Researcher: How does a binder grip a surface where exposed hydrophobic side chains lie beside a cluster of carboxylates? That is the problem at this site on a nucleotidyltransferase domain-containing protein from Nitrospirota. The binder is a nanobody, numbered sequentially along its chain.

The target is: MQITKIDLRKYKKYWKEEALRSEVKKEKLRKDALKTAERLKDILIKNFSVKKIVIFGSVLQKGDFDENSDIDLAVEGLPKNAFFTALARLIMESPFEVDLKPIEDTSDLLRKRISQGKILYEKRNDS

The starting nanobody is: EVQLVESGGGVVQPGGSLRLSCAASGFTLSSYDMYWYRQAAGIERELIAAIFKDGDTYYVDSVKGRFTISRDNSENTMYLQMNSLRAEDTGLYYCARKNISIGDGGDGGDFYISWGQGTLVTVSS

In silico complex, binder last:
């Protein structure tokens, strides 16, 4: 295959367009994951009586979320004996991989990641 | 192409043990959340265990403490060690991975699950 100066210009333009298409795909995927996370939130609230739901991780970062990324959720108030039932329900309802973490039982590193997340739901306390 | 091949099933007495294997090809197993499902006759497949990318594991209550999910990244293989087997554990066991389509609408309805052929576990005296 011979490459001329003109061919190199077309080749460079092609790669720029491929990079843009890749970023557009990732942003569409991220927004779809956020819509999915809203549905998962509703499932948790309606069926499992949770106190708080936080979304965190790459789904909140433009450019970082791709087809291999998880929807990362942290929950407060989900009993240990209901945790896998809730997780299994979320897995069955989501096209994305779902990672669910109990806020009450987290490492310091994970707690920091959760604190940088977005609260999707927090039950109001009547005191 | 994503392929999953389960093996290690067989006939075992109550209280016995079996180790199931899930050999993966077409992807790096440790880059995905992976799942074990089982299906008893006449019942829908049920999720029984998961191992996540970060190494966390979860089990349904009926197998917790008896089953252990693990993986060997050098062999690209996931395992399910089943101890203290009961008659209720009889069924067809599948490993699974989710797949999503890229570039097609983002409404969350465009995915499928990759399964193996399953491996049969029979617990009987």
């Amino acid at each position: 295959m011979q490459i001329t100066k003109i061919d190199l210009r077309k080749y460079k333009k092609y790669w720029k367009e491929e990079a843009l298409r890749s970023e557009v795909k990732k942003e569409k995927l991220r927004k779809d994951a956020l819509k999915t996370a809203e549905r998962l939130k509703d499932i948790l609230i309606k069926n499992f009586s949770v106190k708080k739901i936080v979304i965190f991780g790459s789904v909140l970062q433009k450019g970082d979320f791709d087809e291999n990324s998880d929807i990362d959720l942290a929950v407060e108030g989900l009993p240990k004996n209901a945790f896998f039932t809730a997780l299994a329900r979320l897995i069955m309802e989501s096209p994305f991989e779902v990672d669910l973490k109990p806020i009450e039982d987290t490492s310091d590193l994970l707690r920091k990641r959760i604190s940088q997340g977005k609260i999707l739901y927090e039950k109001r306390n009547d005191s | 192409e994503v392929q999953l091949v389960e093996s290690g099933g067989g006939v075992v007495q109550p209280g016995g043990s079996l180790r199931l294997s899930c050999a993966a090809s077409g992807f790096t197993l440790s880059s995905y959340d992976m799942y074990w499902y089982r299906q008893a006759a006449g019942i829908e497949r049920e999720l029984i265990a998961a191992i996540f990318k970060d190494g966390d594991t979860y089990y349904v209550d009926s197998v917790k403490g008896r089953f252990t999910i693990s993986r060997d990244n050098s062999e690209n293989t996931m395992y399910l060690q089943m101890n203290s087997l009961r008659a209720e554990d009889t069924g067809l066991y599948y490993c699974a991975r989710k797949n999503i389509s890229i570039g097609d609408g983002g409404d969350g309805g465009d995915f499928y699950i990759s399964w193996g052929q399953g491996t049969l576990v029979t617990v009987s005296s």

Modeller: It has to cover the greasy surface without leaving buried charges unpartnered. All structures and outcomes here come from computation, and none reflects a measured affinity.

Researcher: With the starting design as the baseline, what does Tyr35Asp in CDR1 do?

Modeller: It scores below the baseline. The tyrosine rests against target Ile91, and with aspartate the nanobody has no reliable placement. A short, charged side chain is probably a poor cover for isoleucine.

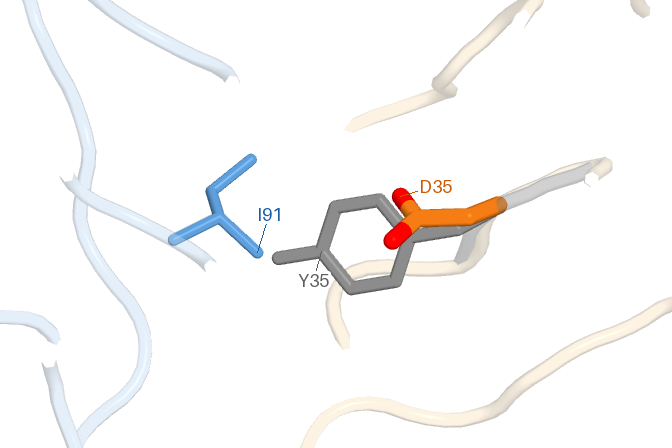
Tyr35Asp is overlaid on the baseline pose near target Ile91, with the old side chain gray, the new one orange and the target blue. These views use one predicted model apiece and draw its polar contacts as dashes; some don't hold up in repeat predictions, and the text doesn't count them.

Researcher: And Tyr35Phe?

Modeller: That ranks lower too. Phenylalanine keeps a ring that could meet target Ile91, yet the pose becomes uncertain. The hydroxyl seems to matter, though the starting contacts don't show why.

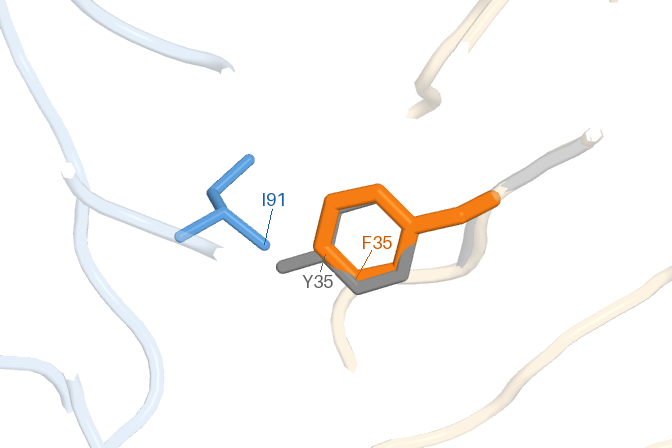
Tyr35Phe is overlaid on the baseline pose beside target Ile91.

Researcher: What about Gly108Trp in CDR3?

Modeller: It is predicted to destabilize the complex. Glycine only grazes target Pro95, and no dependable arrangement emerges with tryptophan. The loop may lack room for the indole, or need glycine's flexibility.

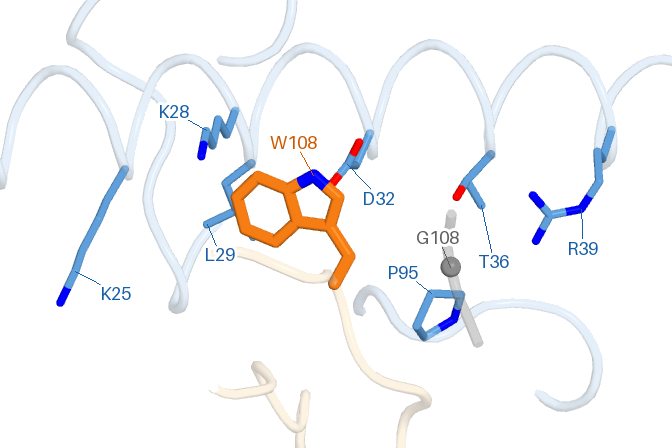
Gly108Trp is laid onto the baseline pose among target residues including Lys28, Leu29, Asp32 and Pro95.

Researcher: And Gly106Asp, in the same loop?

Modeller: This variant ranks lower. The glycine brushes target Asp32 and Lys35, while the variant's pose is unresolved. Repulsion from Asp32 is one possible cause.

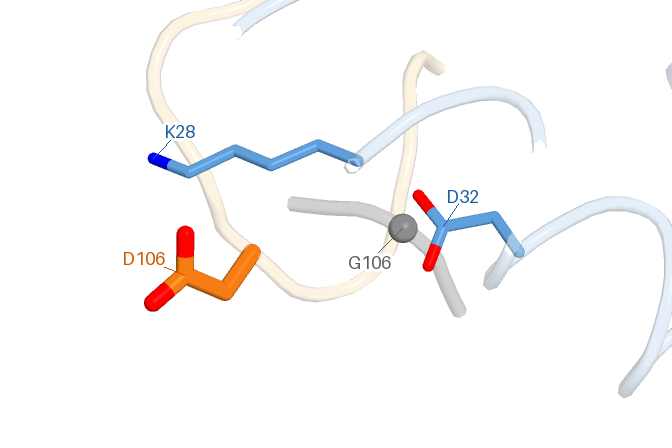
Gly106Asp is laid onto the baseline pose near target Lys28 and Asp32.

Researcher: How does Lys98Asn in CDR3 fare?

Modeller: It scores below the baseline. The lysine lies against target Ile91 and hydrogen-bonds to the backbone of Ile91 and Ser94. With asparagine the docking is uncertain, perhaps because it cannot reach those carbonyls.

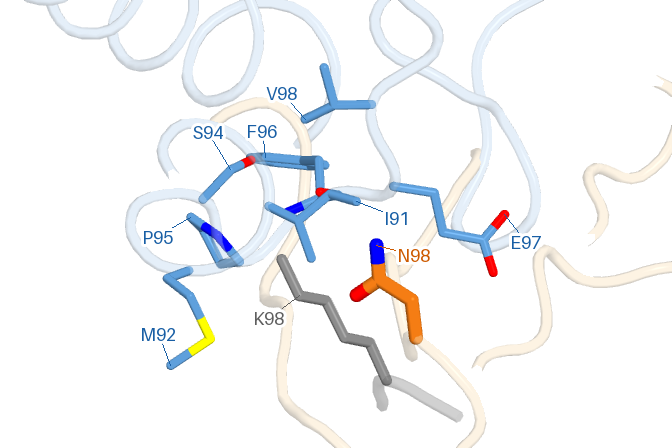
Lys98Asn is overlaid on the baseline pose near target Ile91, Ser94 and their neighbours.

Researcher: What happens with Asp56Ala in CDR2?

Modeller: The replacement is predicted to destabilize the complex. It removes a salt bridge to target Lys101 and leaves no trustworthy pose, suggesting that this charge pair helps anchor CDR2.

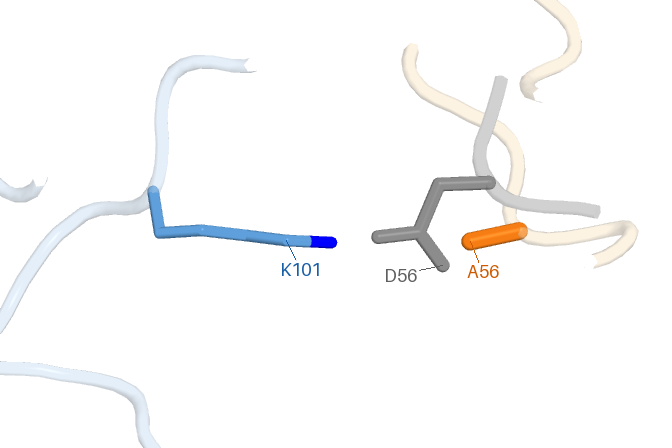
Asp56Ala is shown with target Lys101.

Researcher: And Tyr59Leu, also in CDR2?

Modeller: It scores far above the starting design and becomes the baseline. Both side chains make only glancing contact with target Phe84, so direct contacts don't explain the gain. Leucine might help seat its binder neighbours Tyr58 and Val60, which both press against Phe84.

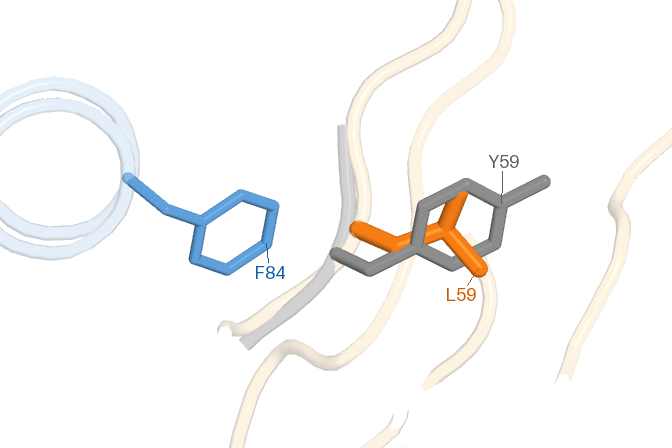
Tyr59Leu is shown with target Phe84.

Researcher: With Leu59 in place, what does Phe111Leu in CDR3 do?

Modeller: It ranks far lower. The phenylalanine sits against target Pro95, and the leucine variant cannot be placed with confidence. Aromatic faces pair well with proline rings, an interaction leucine probably cannot reproduce.

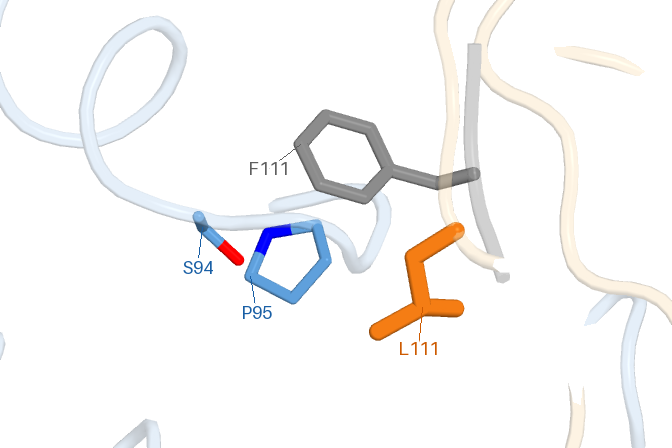
Phe111Leu is shown with target Ser94 and Pro95.

Researcher: What about Lys98Tyr?

Modeller: That scores far below the baseline, in which the lysine hydrogen-bonds to the backbone of target Ile91, Ser94 and Phe96 and leans on Glu97. Tyrosine yields no settled pose. Like asparagine, it lacks the flexible, ammonium-tipped chain that seems suited to this group of carbonyls.

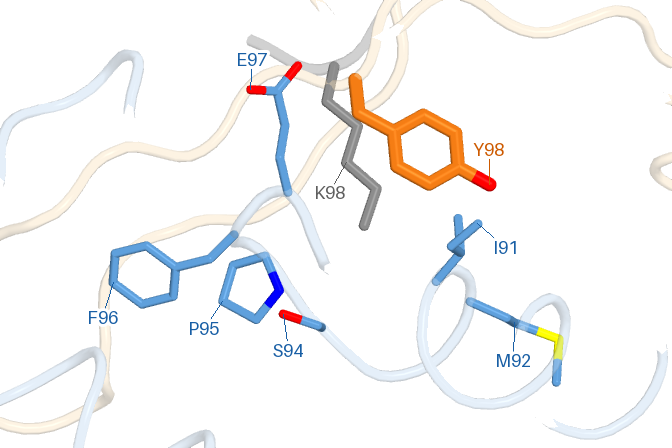
Lys98Tyr is overlaid on the baseline pose near target Ile91, Ser94, Phe96 and Glu97.

Researcher: How does Gly106Asp behave on this baseline?

Modeller: Again it ranks lower. Glycine now skims target Lys28, whereas aspartate finds no lasting partner. Binder Ile100 gains contact with target Pro95, but binder Lys98 loses its packing against target Glu97, so the cost may involve a shift in CDR3.

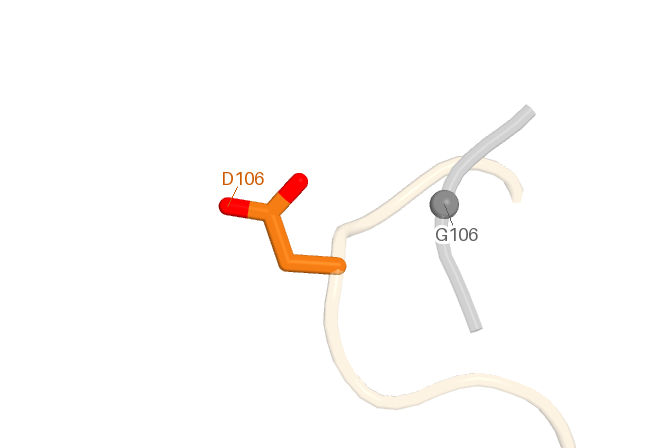
Gly106Asp is shown with no target residue near enough to draw.

Researcher: And Gly109Ile, further along CDR3?

Modeller: It is predicted to stabilize the complex and is carried forward. Glycine has no consistent contact, while isoleucine nestles against target Leu29, Asp32, Pro95 and Phe96. Target Glu97 also changes partners, gaining a hydrogen bond from binder Tyr35 and losing both a backbone hydrogen bond from Asp33 and a salt bridge with Lys53. Filling a largely hydrophobic patch plausibly supplies the gain.

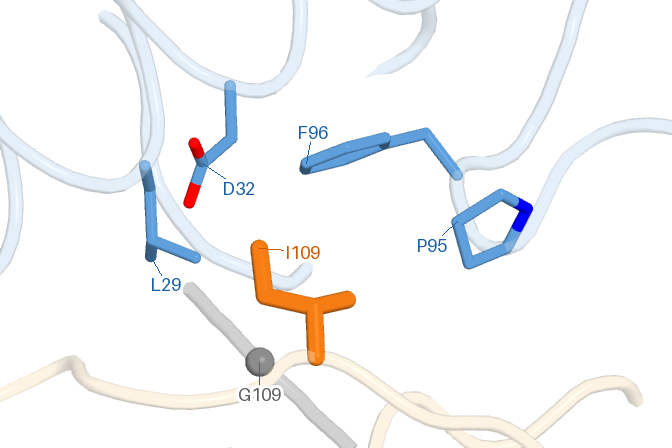
Gly109Ile is shown with target Leu29, Asp32, Pro95 and Phe96.

Researcher: What does Asp33Asn in CDR1 do on top of that?

Modeller: It ranks higher and joins the baseline. The aspartate sits close to two like charges, target Asp70 and Glu97. Asparagine keeps the packing against Glu97 and hydrogen-bonds to both, although binder Ile109 loses touch with target Leu29. Trading repulsion for a neutral donor of similar size is the likely benefit.

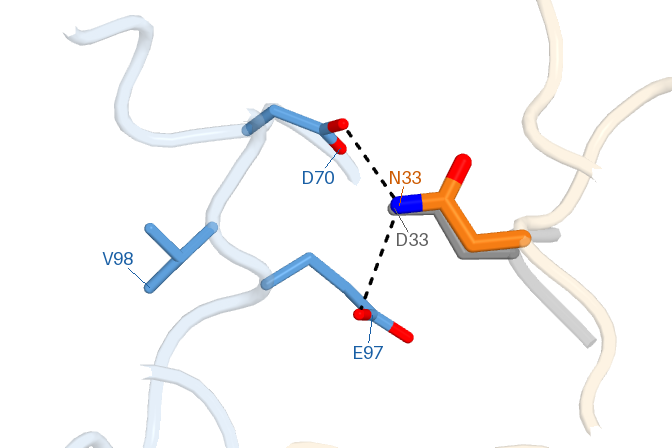
Asp33Asn is shown with target Asp70, Glu97 and Val98.

Researcher: How about Tyr35Met?

Modeller: Methionine scores below the baseline. It preserves contact with target Ile91 but gives up tyrosine's packing and hydrogen bond with Glu97. Taken with aspartate and phenylalanine, this suggests that the position needs both ring and hydroxyl.

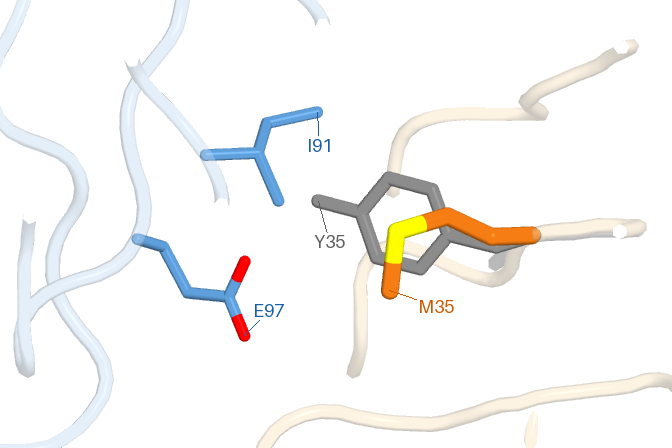
Tyr35Met is shown with target Ile91 and Glu97.

Researcher: And Asp107Leu in CDR3?

Modeller: It ranks about level, so the baseline stands. The salt bridge to target Lys28 disappears, and leucine makes no steady contact in return. That bridge apparently contributes little, as is common when water competes for the charges.

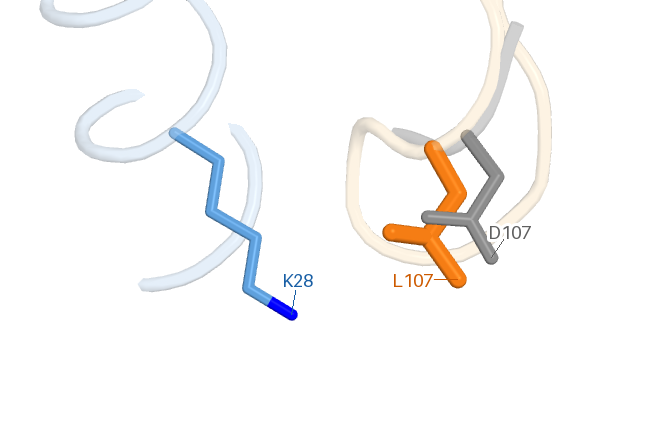
Asp107Leu is shown with target Lys28.

Researcher: What does Gly106Gln do?

Modeller: The score is essentially unchanged, and glycine stays. Its faint contacts with target Lys28 and Asp32 give way to no persistent ones. Since glutamine is tolerated, aspartate's penalty probably reflects its charge or shape rather than a strict need for glycine.

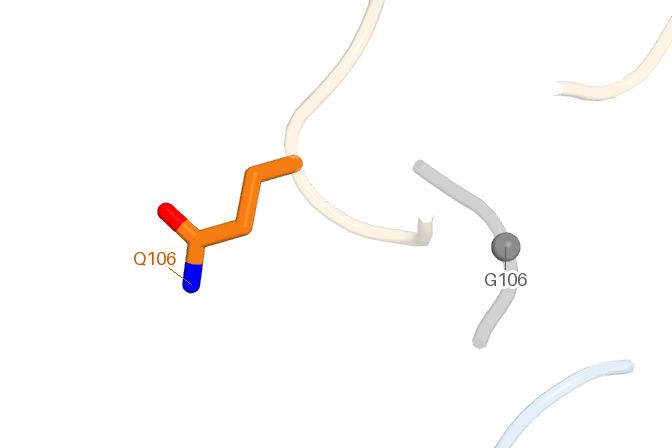
Gly106Gln is shown with the baseline laid onto the variant's pose and no target residue near enough to draw.

Researcher: And Asn33His?

Modeller: The two score about alike, and asparagine is retained. Histidine keeps the hydrogen bond to target Asp70 and the packing against Glu97, but loses the hydrogen bond to Glu97. Binder Ile109 meanwhile regains target Leu29. Avoiding negative charge here may matter more than the exact bonding pattern.

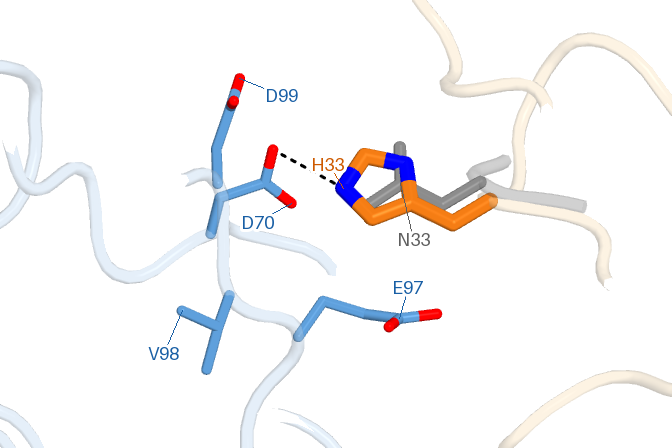
Asn33His is shown with target Asp70, Glu97, Val98 and Asp99.

Researcher: What about Phe111Tyr?

Modeller: It ranks on a par with the baseline and is not kept. The ring stays on target Pro95, trades Ser94 for Phe96 and adds a hydrogen bond to Asp32. Elsewhere, binder Leu47, Ile102 and Ile109 pick up target Ile91, Lys25 and Lys28, respectively. However, Ile109 leaves target Asp32 and Pro95, and binder Gly105 loses its backbone hydrogen bond to target Lys28. These changes may cancel, with the aromatic ring preserving what leucine cannot.

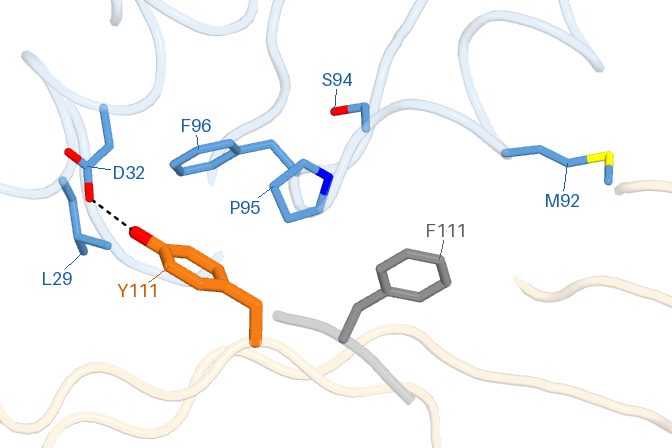
Phe111Tyr is shown with target residues including Asp32, Ser94, Pro95 and Phe96.

Researcher: Which design ranks highest overall?

Modeller: The one carrying Asp33Asn + Tyr59Leu + Gly109Ile, which scores far above the start and has a confidently predicted interface.

Its sequence is: EVQLVESGGGVVQPGGSLRLSCAASGFTLSSYNMYWYRQAAGIERELIAAIFKDGDTYLVDSVKGRFTISRDNSENTMYLQMNSLRAEDTGLYYCARKNISIGDGGDGIDFYISWGQGTLVTVSS

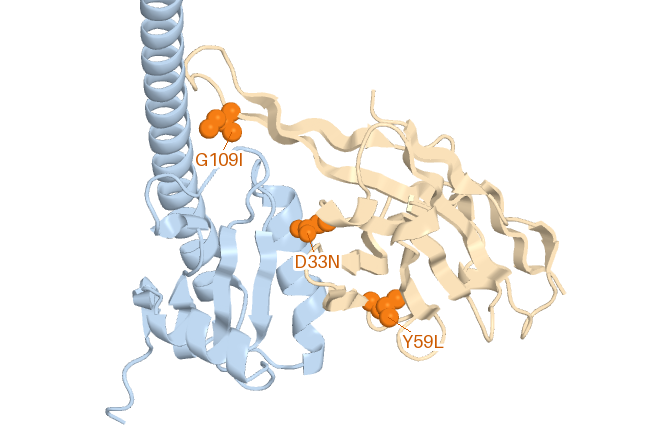
The whole final complex shows the target in pale blue and the binder in pale orange, with the side chains of Asn33, Leu59 and Ile109 as orange spheres.

Researcher: So what does this target want from a binder?

Modeller: The predictions favor hydrophobic cover around target Pro95 and Phe96, from isoleucine at binder position 109 and an aromatic ring at 111. Binder Leu47, Phe52, Tyr58 and Val60 cover the target helix bearing Phe84 and Leu87, though no variant tests them. Leucine at 59 is strongly preferred to tyrosine, for reasons that remain unclear.

At the polar positions, they favor binder Lys98 against the target's backbone carbonyls, Asp56 paired with target Lys101, and Tyr35 spanning target Ile91 and Glu97. Binder position 33 suits a donor such as asparagine or histidine, facing target Asp70 and Glu97, while 107 can do without its charge. The predictions argue against aspartate at binder positions 33, 35 or 106 and tryptophan at 108, and against giving up the tyrosine at 35, the carboxylate at 56, the lysine at 98 or the ring at 111.